Side-chain changes in a minibinder against a Micrococcales substrate-binding protein

A tryptophan on a loop, next to a proline, was the most distinctive residue of the site, offering a broad aromatic surface near the start of a helix. The target was a transporter substrate-binding domain-containing protein from Micrococcales, and the binder was a 94-residue minibinder. All structures and binding outcomes described here were computed, and none was measured.

Target sequence: MALAGILLLTACTSIPADAAGTSDRVRGGELRAGITHNPPWTDTSSGEPTGAEVALVESLARALDARVEWVEGSEAVLADALHEGELDMAVGGFTDDTPWTDQAAVTAVYREVRNDRGVTEKHVMLTRPGENRFLVTVEDHLRENGADR

Starting binder sequence: MEKEEFEKLKERAEKNAKKAKELGIDLKEYAGDLYAEDKIEEEVEKAMEEGKYGFSILQSKVESAEYEIAKKEGDKEKLKKLKKKMLKMLFPLQ

Folding the sequences together gives this model.
């Protein structure tokens, strides 16, 4: 009893944590991805999502042996769904000045682009807050596969 | 995009601005320059010049403002209705 209890406690404290087990749930399962319509990054106008950020999420899902379940919404609704644990991540041209940091975790910047108004936009994605292992997984994928690379 | 669709978004933005003032919400923090003081007309005109790209950005900002207002109002039925309307899932909504 004491030896088994000590080993369990040590294992729990020595690994990166997802508060809700997102990484383990997504592997071999479903990746719940929010999307907001924001061409050219994401385009949901045909009912089938397309765009550079869609391709990145689809490739992430493939790497995790997961299927993507897409849910379209506005930024505020997607942030709320992340906060409530109804989505795992969200995309749609979010930038590093996103106001949703109290409801979502924000990835490192993975792409810089100059918009039509001449301002450099630094692009990020959002993830369910408290899922630190999943956040790192997304960030690693973006580092290896983002357009800036 | 037709001018009429942009005018409908403009009307929604104006309603949001009035309601946010009543509730003490700083919509600029959530939806940017659209809700800077006296900028709605200018931002809608800019969006019209950008076609579908401008419309999508404007619509997202208008909807986010509407959701944040409903959250501040504490109207749970309205929030549920808006979330169902604004959140389109892969399987049928009933």
């Amino acid at each position: 009893m004491a030896l088994a209890g000590i080993l369990l406690l040590t294992a729990c404290t020595s690994i990166p944590a997802d508060a809700a087990g997102t990484s383990d749930r997504v592997r071999g399962g479903e990746l719940r991805a929010g999307i907001t319509h924001n061409p050219p990054w994401t385009d949901t106008s045909s009912g089938e999502p397309t765009g550079a950020e869609v391709a990145l999420v689809e490739s992430l899902a493939r790497a995790l042996d997961a299927r993507v379940e897409w849910v379209e919404g506005s930024e505020a609704v997607l942030a709320d769904a992340l906060h409530e644990g109804e989505l795992d991540m969200a995309v749609g041209g979010f930038t590093d000045d996103t106001p949703w940091t109290d409801q979502a975790a924000v990835t490192a910047v993975y792409r810089e682009v100059r918009n039509d108004r001449g301002v450099t936009e630094k692009h990020v994605m959002l993830t369910r807050p408290g899922e630190n292992r999943f956040l790192v997984t997304v960030e690693d994928h973006l580092r290896e596969n983002g357009a800036d690379r | 995009m037709e001018k009429e669709e942009f005018e409908k978004l403009k009307e929604r933005a104006e309603k949001n601005a009035k309601k946010a003032k009543e509730l003490g919400i700083d919509l600029k923090e959530y939806a940017g320059d659209l809700y800077a003081e006296d900028k709605i007309e200018e931002e809608v005109e800019k969006a019209m010049e950008e076609g579908k790209y401008g419309f999508s950005i404007l619509q997202s900002k208008v909807e986010s403002a509407e959701y944040e207002i409903a959250k501040k109002e504490g109207d749970k039925e309205k929030l549920k209705k808006l979330k169902k309307k604004m959140l389109k899932m892969l399987f049928p909504l009933q």

In the starting model, the binder's Tyr30 and Glu68 lay against that tryptophan, the target's Trp100. The binder's third and fourth helices met the target helix bearing Ala76, Val77 and Asp80, while its tail followed the target strand from Trp70 to Glu72. Each variant was made from the best design so far and compared with it.

The first variant put tyrosine in place of Met86, in the binder's fourth helix, and predicted affinity was essentially unchanged. Both side chains rested on the target's Val77. In the binder's tail, Leu90 gained a contact with target Thr44, and Met89 lost one with target Val71. The ring apparently fitted without adding anything useful, so methionine stayed.

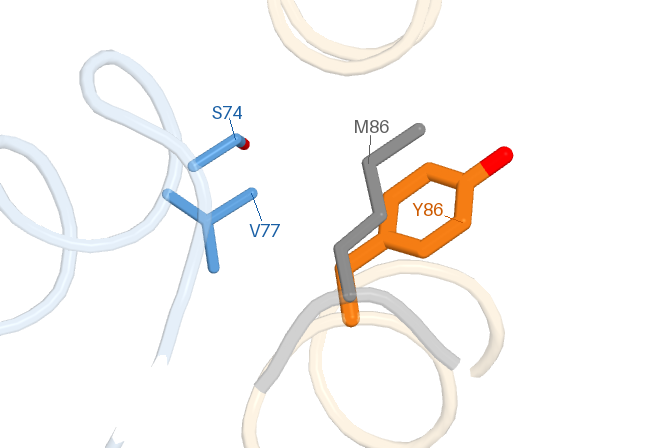
Tyrosine (orange) in place of binder Met86 (gray), with target Ser74 and Val77 in blue. These views use one predicted model apiece and draw its polar contacts as dashes; a bond that most other predictions lack is treated as absent in the text.

With threonine in place of Tyr67, in the binder's third helix, predicted binding was much weaker. The tyrosine had covered the target's Ala76, Val77 and Asp80 and hydrogen-bonded to the aspartate. The variant could not be placed reliably on the target, but threonine was probably too short to supply either the surface or the bond. Tyrosine was retained.

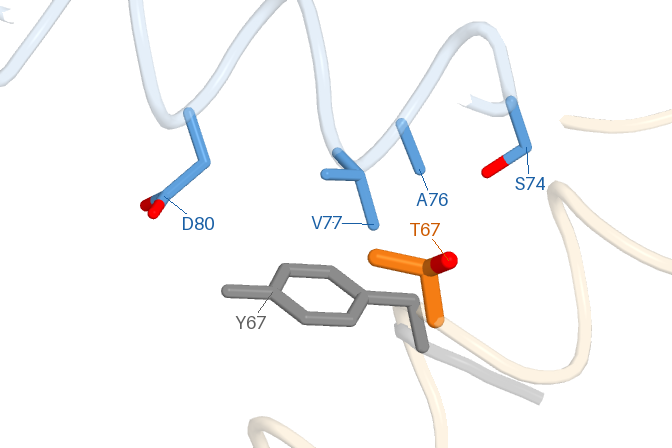
Threonine in place of binder Tyr67, overlaid on the earlier pose, with target Ser74, Ala76, Val77 and Asp80.

Glutamate in place of Ser64, also in the binder's third helix, decreased predicted affinity and was set aside. Serine had hydrogen-bonded to the backbone of target Ala76, whereas the variant had no dependable bound arrangement. Such a close approach to the target's main chain may have left too little room for a long side chain.

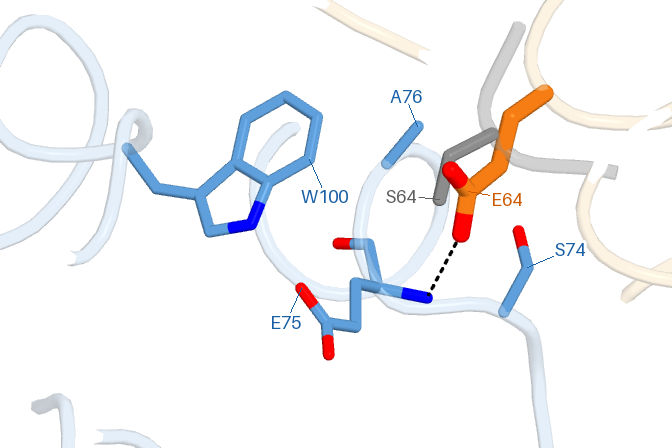
Glutamate in place of binder Ser64, with target Ser74, Glu75, Ala76 and Trp100.

Aspartate in place of Tyr53, earlier in the same binder helix, greatly increased predicted affinity. Tyrosine had leaned on the target's Pro39, while aspartate hydrogen-bonded to His37 in the same target loop. A carboxylate is a good partner for a histidine ring, and this pairing seemingly outweighed both the lost packing and the nearby negative charge of target Asp43. This became the best design so far.

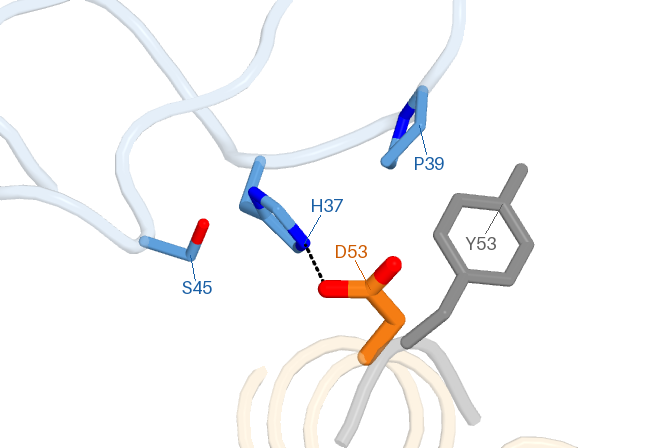
Aspartate in place of binder Tyr53, with the earlier binder overlaid on the new pose beside target His37, Pro39 and Ser45.

Asparagine in place of Glu63, in the binder's third helix, left predicted binding about level. Either residue only grazed the target's Ser74, which suggested that the charge here mattered little. A salt bridge between binder Asp33 and target Arg117 disappeared without evident cost. The mutation was not kept.

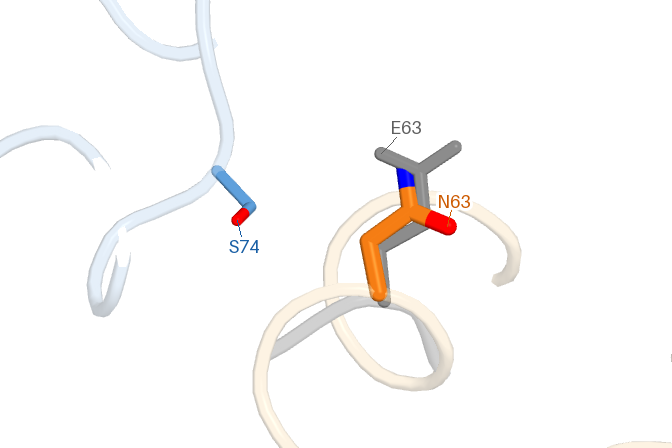
Asparagine in place of binder Glu63, with target Ser74.

When leucine stood in place of the binder's Ser64, predicted affinity decreased sharply. In the best design so far, serine hydrogen-bonded to target Ser74 and to the backbone of target Glu75 and Ala76, at the start of their helix. The variant gave no trustworthy pose. Leucine's side chain cannot form such bonds and probably crowded this polar spot, so serine remained.

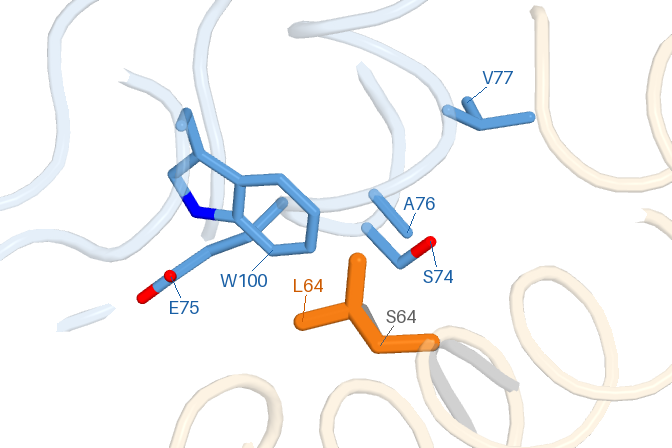
Leucine in place of binder Ser64, overlaid on the earlier pose, with target Ser74 through Val77 and Trp100.

Phenylalanine in place of Tyr30, in a binder loop, made no appreciable difference to predicted binding and was not adopted. The ring still met target Trp100 but no longer Pro99, while binder Ser64 settled against target Ala76. The tyrosine hydroxyl therefore seemed dispensable.

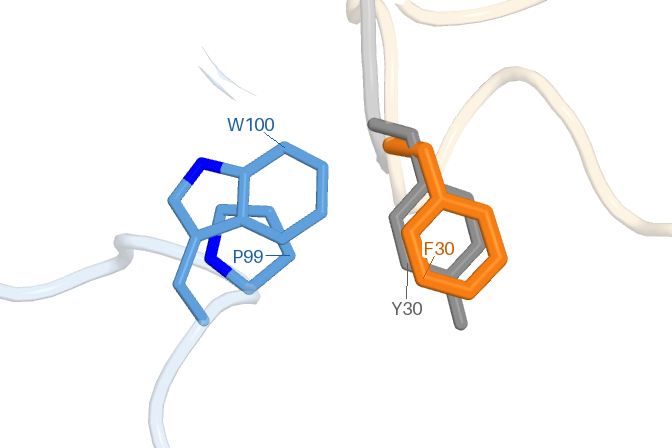
Phenylalanine in place of binder Tyr30, with target Pro99 and Trp100.

Lysine in place of Leu87, in the binder's tail, made predicted binding weaker. Leucine had nestled against target Val71 and Val77. Lysine instead took over the backbone hydrogen bond that binder Lys88 had made with target Glu72, and binder Leu90 lost its contact with target Pro49 and its backbone bond to target Trp70. New packing by the binder's Ser64 and Met86 did not compensate. A charge probably suited the valines poorly and shifted the tail, and leucine stayed.

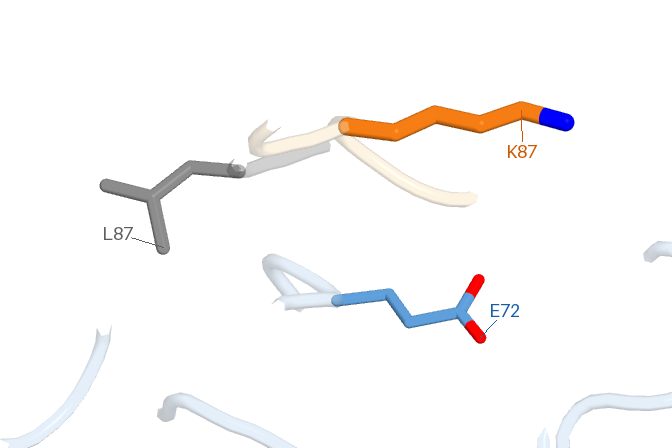
Lysine in place of binder Leu87, with the earlier binder overlaid on the new pose beside target Glu72.

With lysine in place of the binder's Tyr30, predicted binding was stronger. Tyrosine had simply rested on target Pro99 and Trp100. Lysine preserved the tryptophan contact, hydrogen-bonded to the proline's backbone and formed a salt bridge with target Asp102. Its hydrocarbon stem apparently stood in for the ring while its charged tip found polar partners. Although binder Asp33 lost its salt bridge to target Arg117, the mutation was carried forward alongside Asp53.

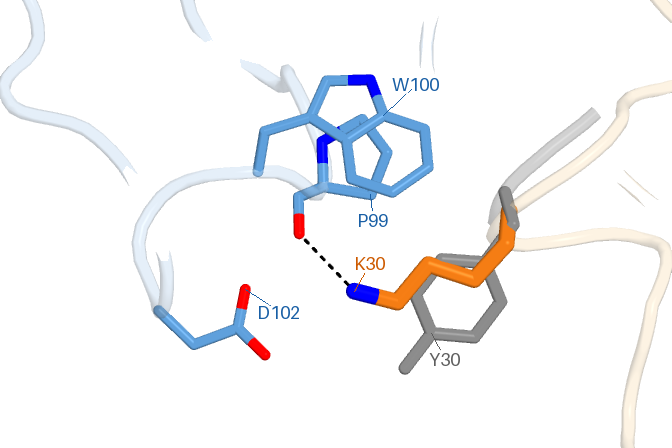
Lysine in place of binder Tyr30, with target Pro99, Trp100 and Asp102.

Next door in the binder loop, lysine in place of Glu29 left predicted affinity much as it was. Glutamate had only brushed target Pro99, and lysine lay more fully against it. With no salt bridge formed, the extra contact seemed to be worth little, and glutamate was retained.

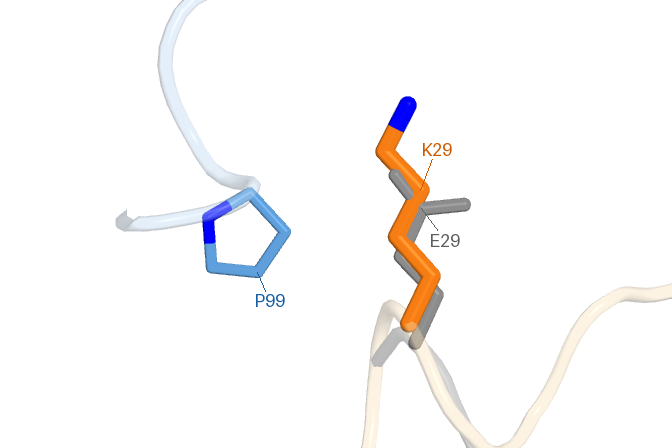
Lysine in place of binder Glu29, with target Pro99.

Aspartate in place of the binder's Ser64 increased predicted affinity. It kept serine's hydrogen bonds to target Ser74 and the backbone of Glu75 and Ala76, and added packing against that alanine. The start of a helix exposes backbone NH groups and favors a nearby negative charge, which short aspartate could plausibly supply where glutamate, tried in an earlier design, was too long. The mutation was kept, even though binder Ser56 loosened from target His37 and binder Ser60 lost contacts with target Thr36 and Ser74.

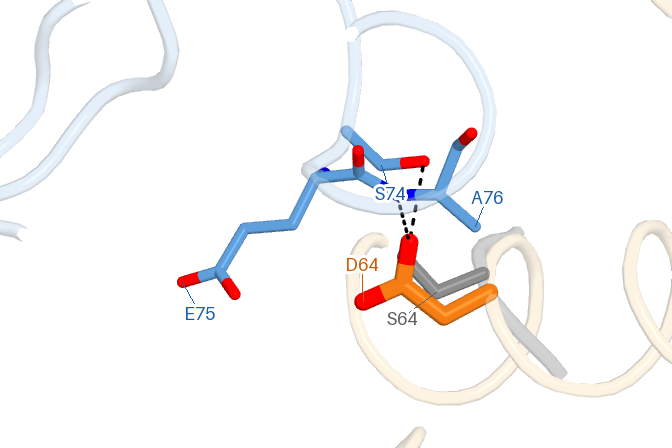
Aspartate in place of binder Ser64, with target Ser74, Glu75 and Ala76.

Leucine in place of the binder's Glu63 made predicted binding far weaker and was dropped. Glutamate had scarcely reached target Ser74, and leucine made no consistent target contact. Elsewhere, the binder's Lys30, Tyr67 and Glu68 lost packing against the target's Pro99, Ala76 and Trp100, respectively. Since asparagine had been tolerated, the position may need a polar residue, but its own contacts did not explain so large a loss.

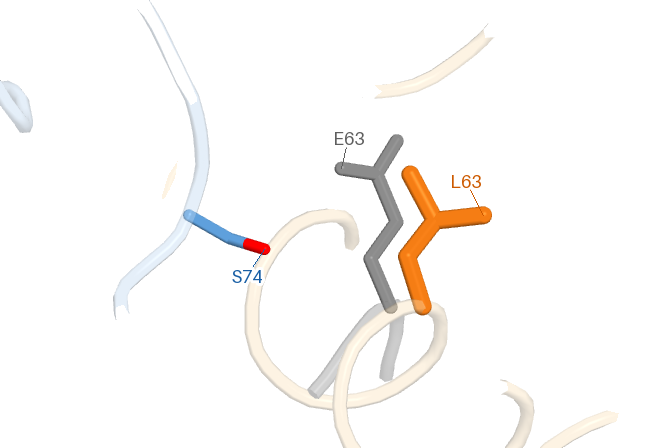
Leucine in place of binder Glu63, with target Ser74.

With threonine in place of Met89, in the binder's tail, predicted affinity held steady. Methionine by now lay against target Glu69, while threonine only skimmed target Glu69, Trp70 and Val71. That packing appeared to contribute little, and the best design so far stayed as it was.

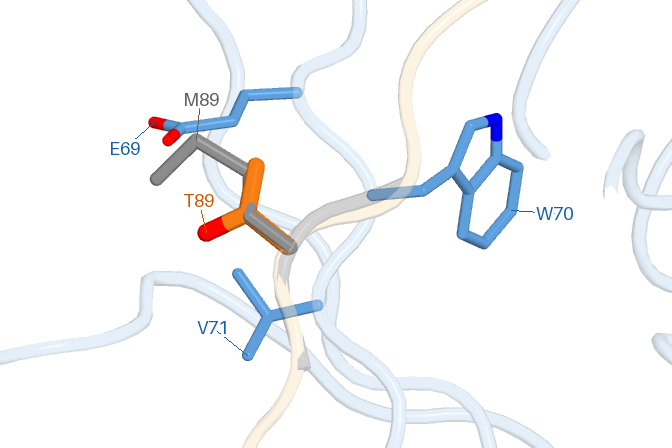
Threonine in place of binder Met89, with target Glu69, Trp70 and Val71.

Arginine in place of Lys83, in the binder's fourth helix, gave similar predicted binding. Both residues touched target Val77 and formed salt bridges with target Asp80 and Glu86, and arginine also pressed against that glutamate. Either positive group seemed able to serve this acidic patch, so lysine remained.

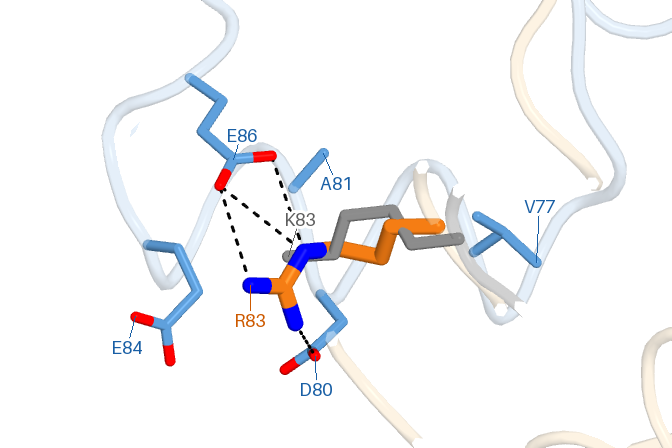
Arginine in place of binder Lys83, with target Val77, Asp80, Ala81, Glu84 and Glu86.

Leucine in place of the binder's Met89 had no clear effect on predicted affinity and was not taken forward. It met target Glu69 as methionine had. Together with the threonine variant, this suggested a position fairly indifferent to side-chain shape.

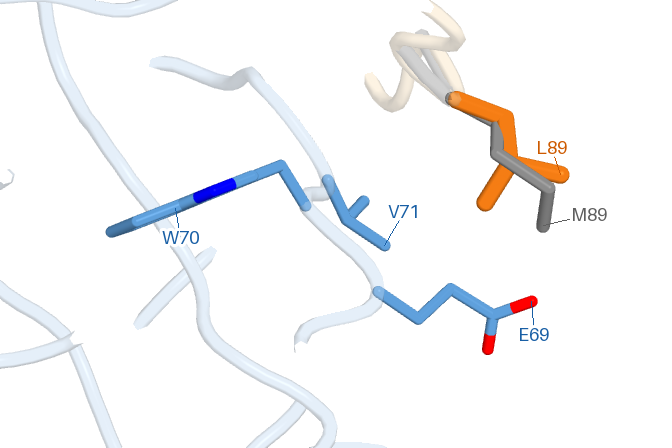
Leucine in place of binder Met89, with target Glu69, Trp70 and Val71.

Methionine in place of Glu68, in the binder's third helix, decreased predicted affinity. Glutamate had lain against target Trp100, but methionine made only a glancing contact with target Ala76. Binder Tyr67 lost its packing on that alanine, binder Asp64 gained packing on target Ser74, and binder Lys71 traded a hydrogen bond to target Gln103 for a salt bridge with target Asp80. Glutamate may have helped seat the helix against the tryptophan loop, and it was retained.

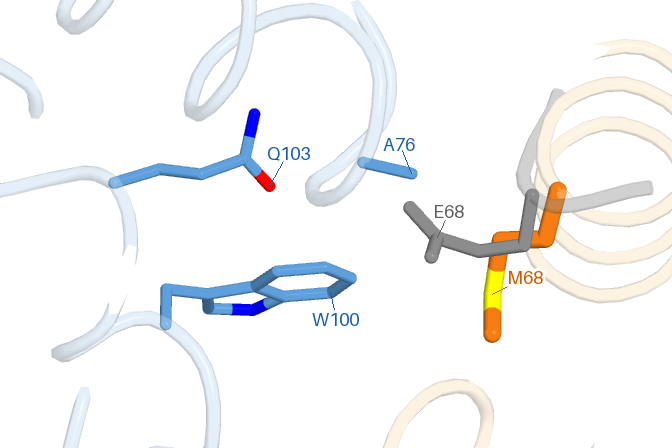
Methionine in place of binder Glu68, with target Ala76, Trp100 and Gln103.

Leucine in place of Ser56, in the binder's third helix, made predicted binding stronger. Serine had been only marginally in contact with target His37, whereas leucine fitted against both His37 and Ser45 of the target. Binder Lys52 also came to rest on Ser45 and hydrogen-bonded to its backbone. The larger nonpolar side chain probably filled a gap beside this loop, and the mutation was kept.

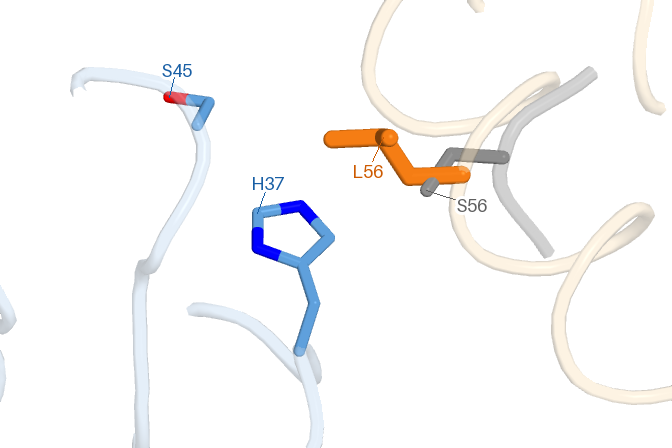
Leucine in place of binder Ser56, with target His37 and Ser45.

That variant was the best design overall, with predicted binding far stronger than at the start and a confidently modelled interface. It carried lysine in place of Tyr30, aspartate in place of Tyr53, leucine in place of Ser56 and aspartate in place of Ser64.

Final binder sequence: MEKEEFEKLKERAEKNAKKAKELGIDLKEKAGDLYAEDKIEEEVEKAMEEGKDGFLILQSKVEDAEYEIAKKEGDKEKLKKLKKKMLKMLFPLQ

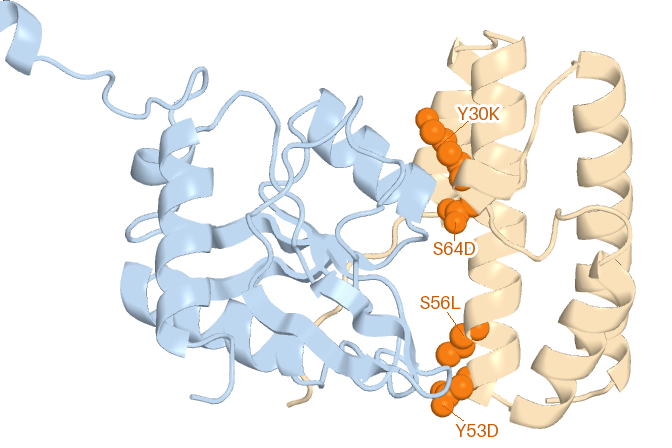
The whole final complex, with the target in pale blue, the binder in pale orange and side chains that differ from the start as orange spheres.

Against this target, the predictions favored an interface built around the binder's third helix. Aspartate at binder position 53 and leucine at 56 suited the target's His37 loop, a short hydrogen-bond acceptor at 64, preferably aspartate, suited the start of the target helix, and tyrosine at 67 covered that helix's side. Around target Trp100, they favored lysine at binder position 30 and glutamate at 68. The preferred models also held a positive residue at binder position 83 facing target Asp80 and Glu86, and leucine at 87 against the target's valines, with the tail's backbone bonded to the target strand.

The predictions argued against longer side chains at binder position 64, a small one at 67, a positive charge at 87, and nonpolar replacements for the glutamates at 63 and 68. Binder positions 29, 86 and 89 tolerated the mutations tried but offered no predicted gain.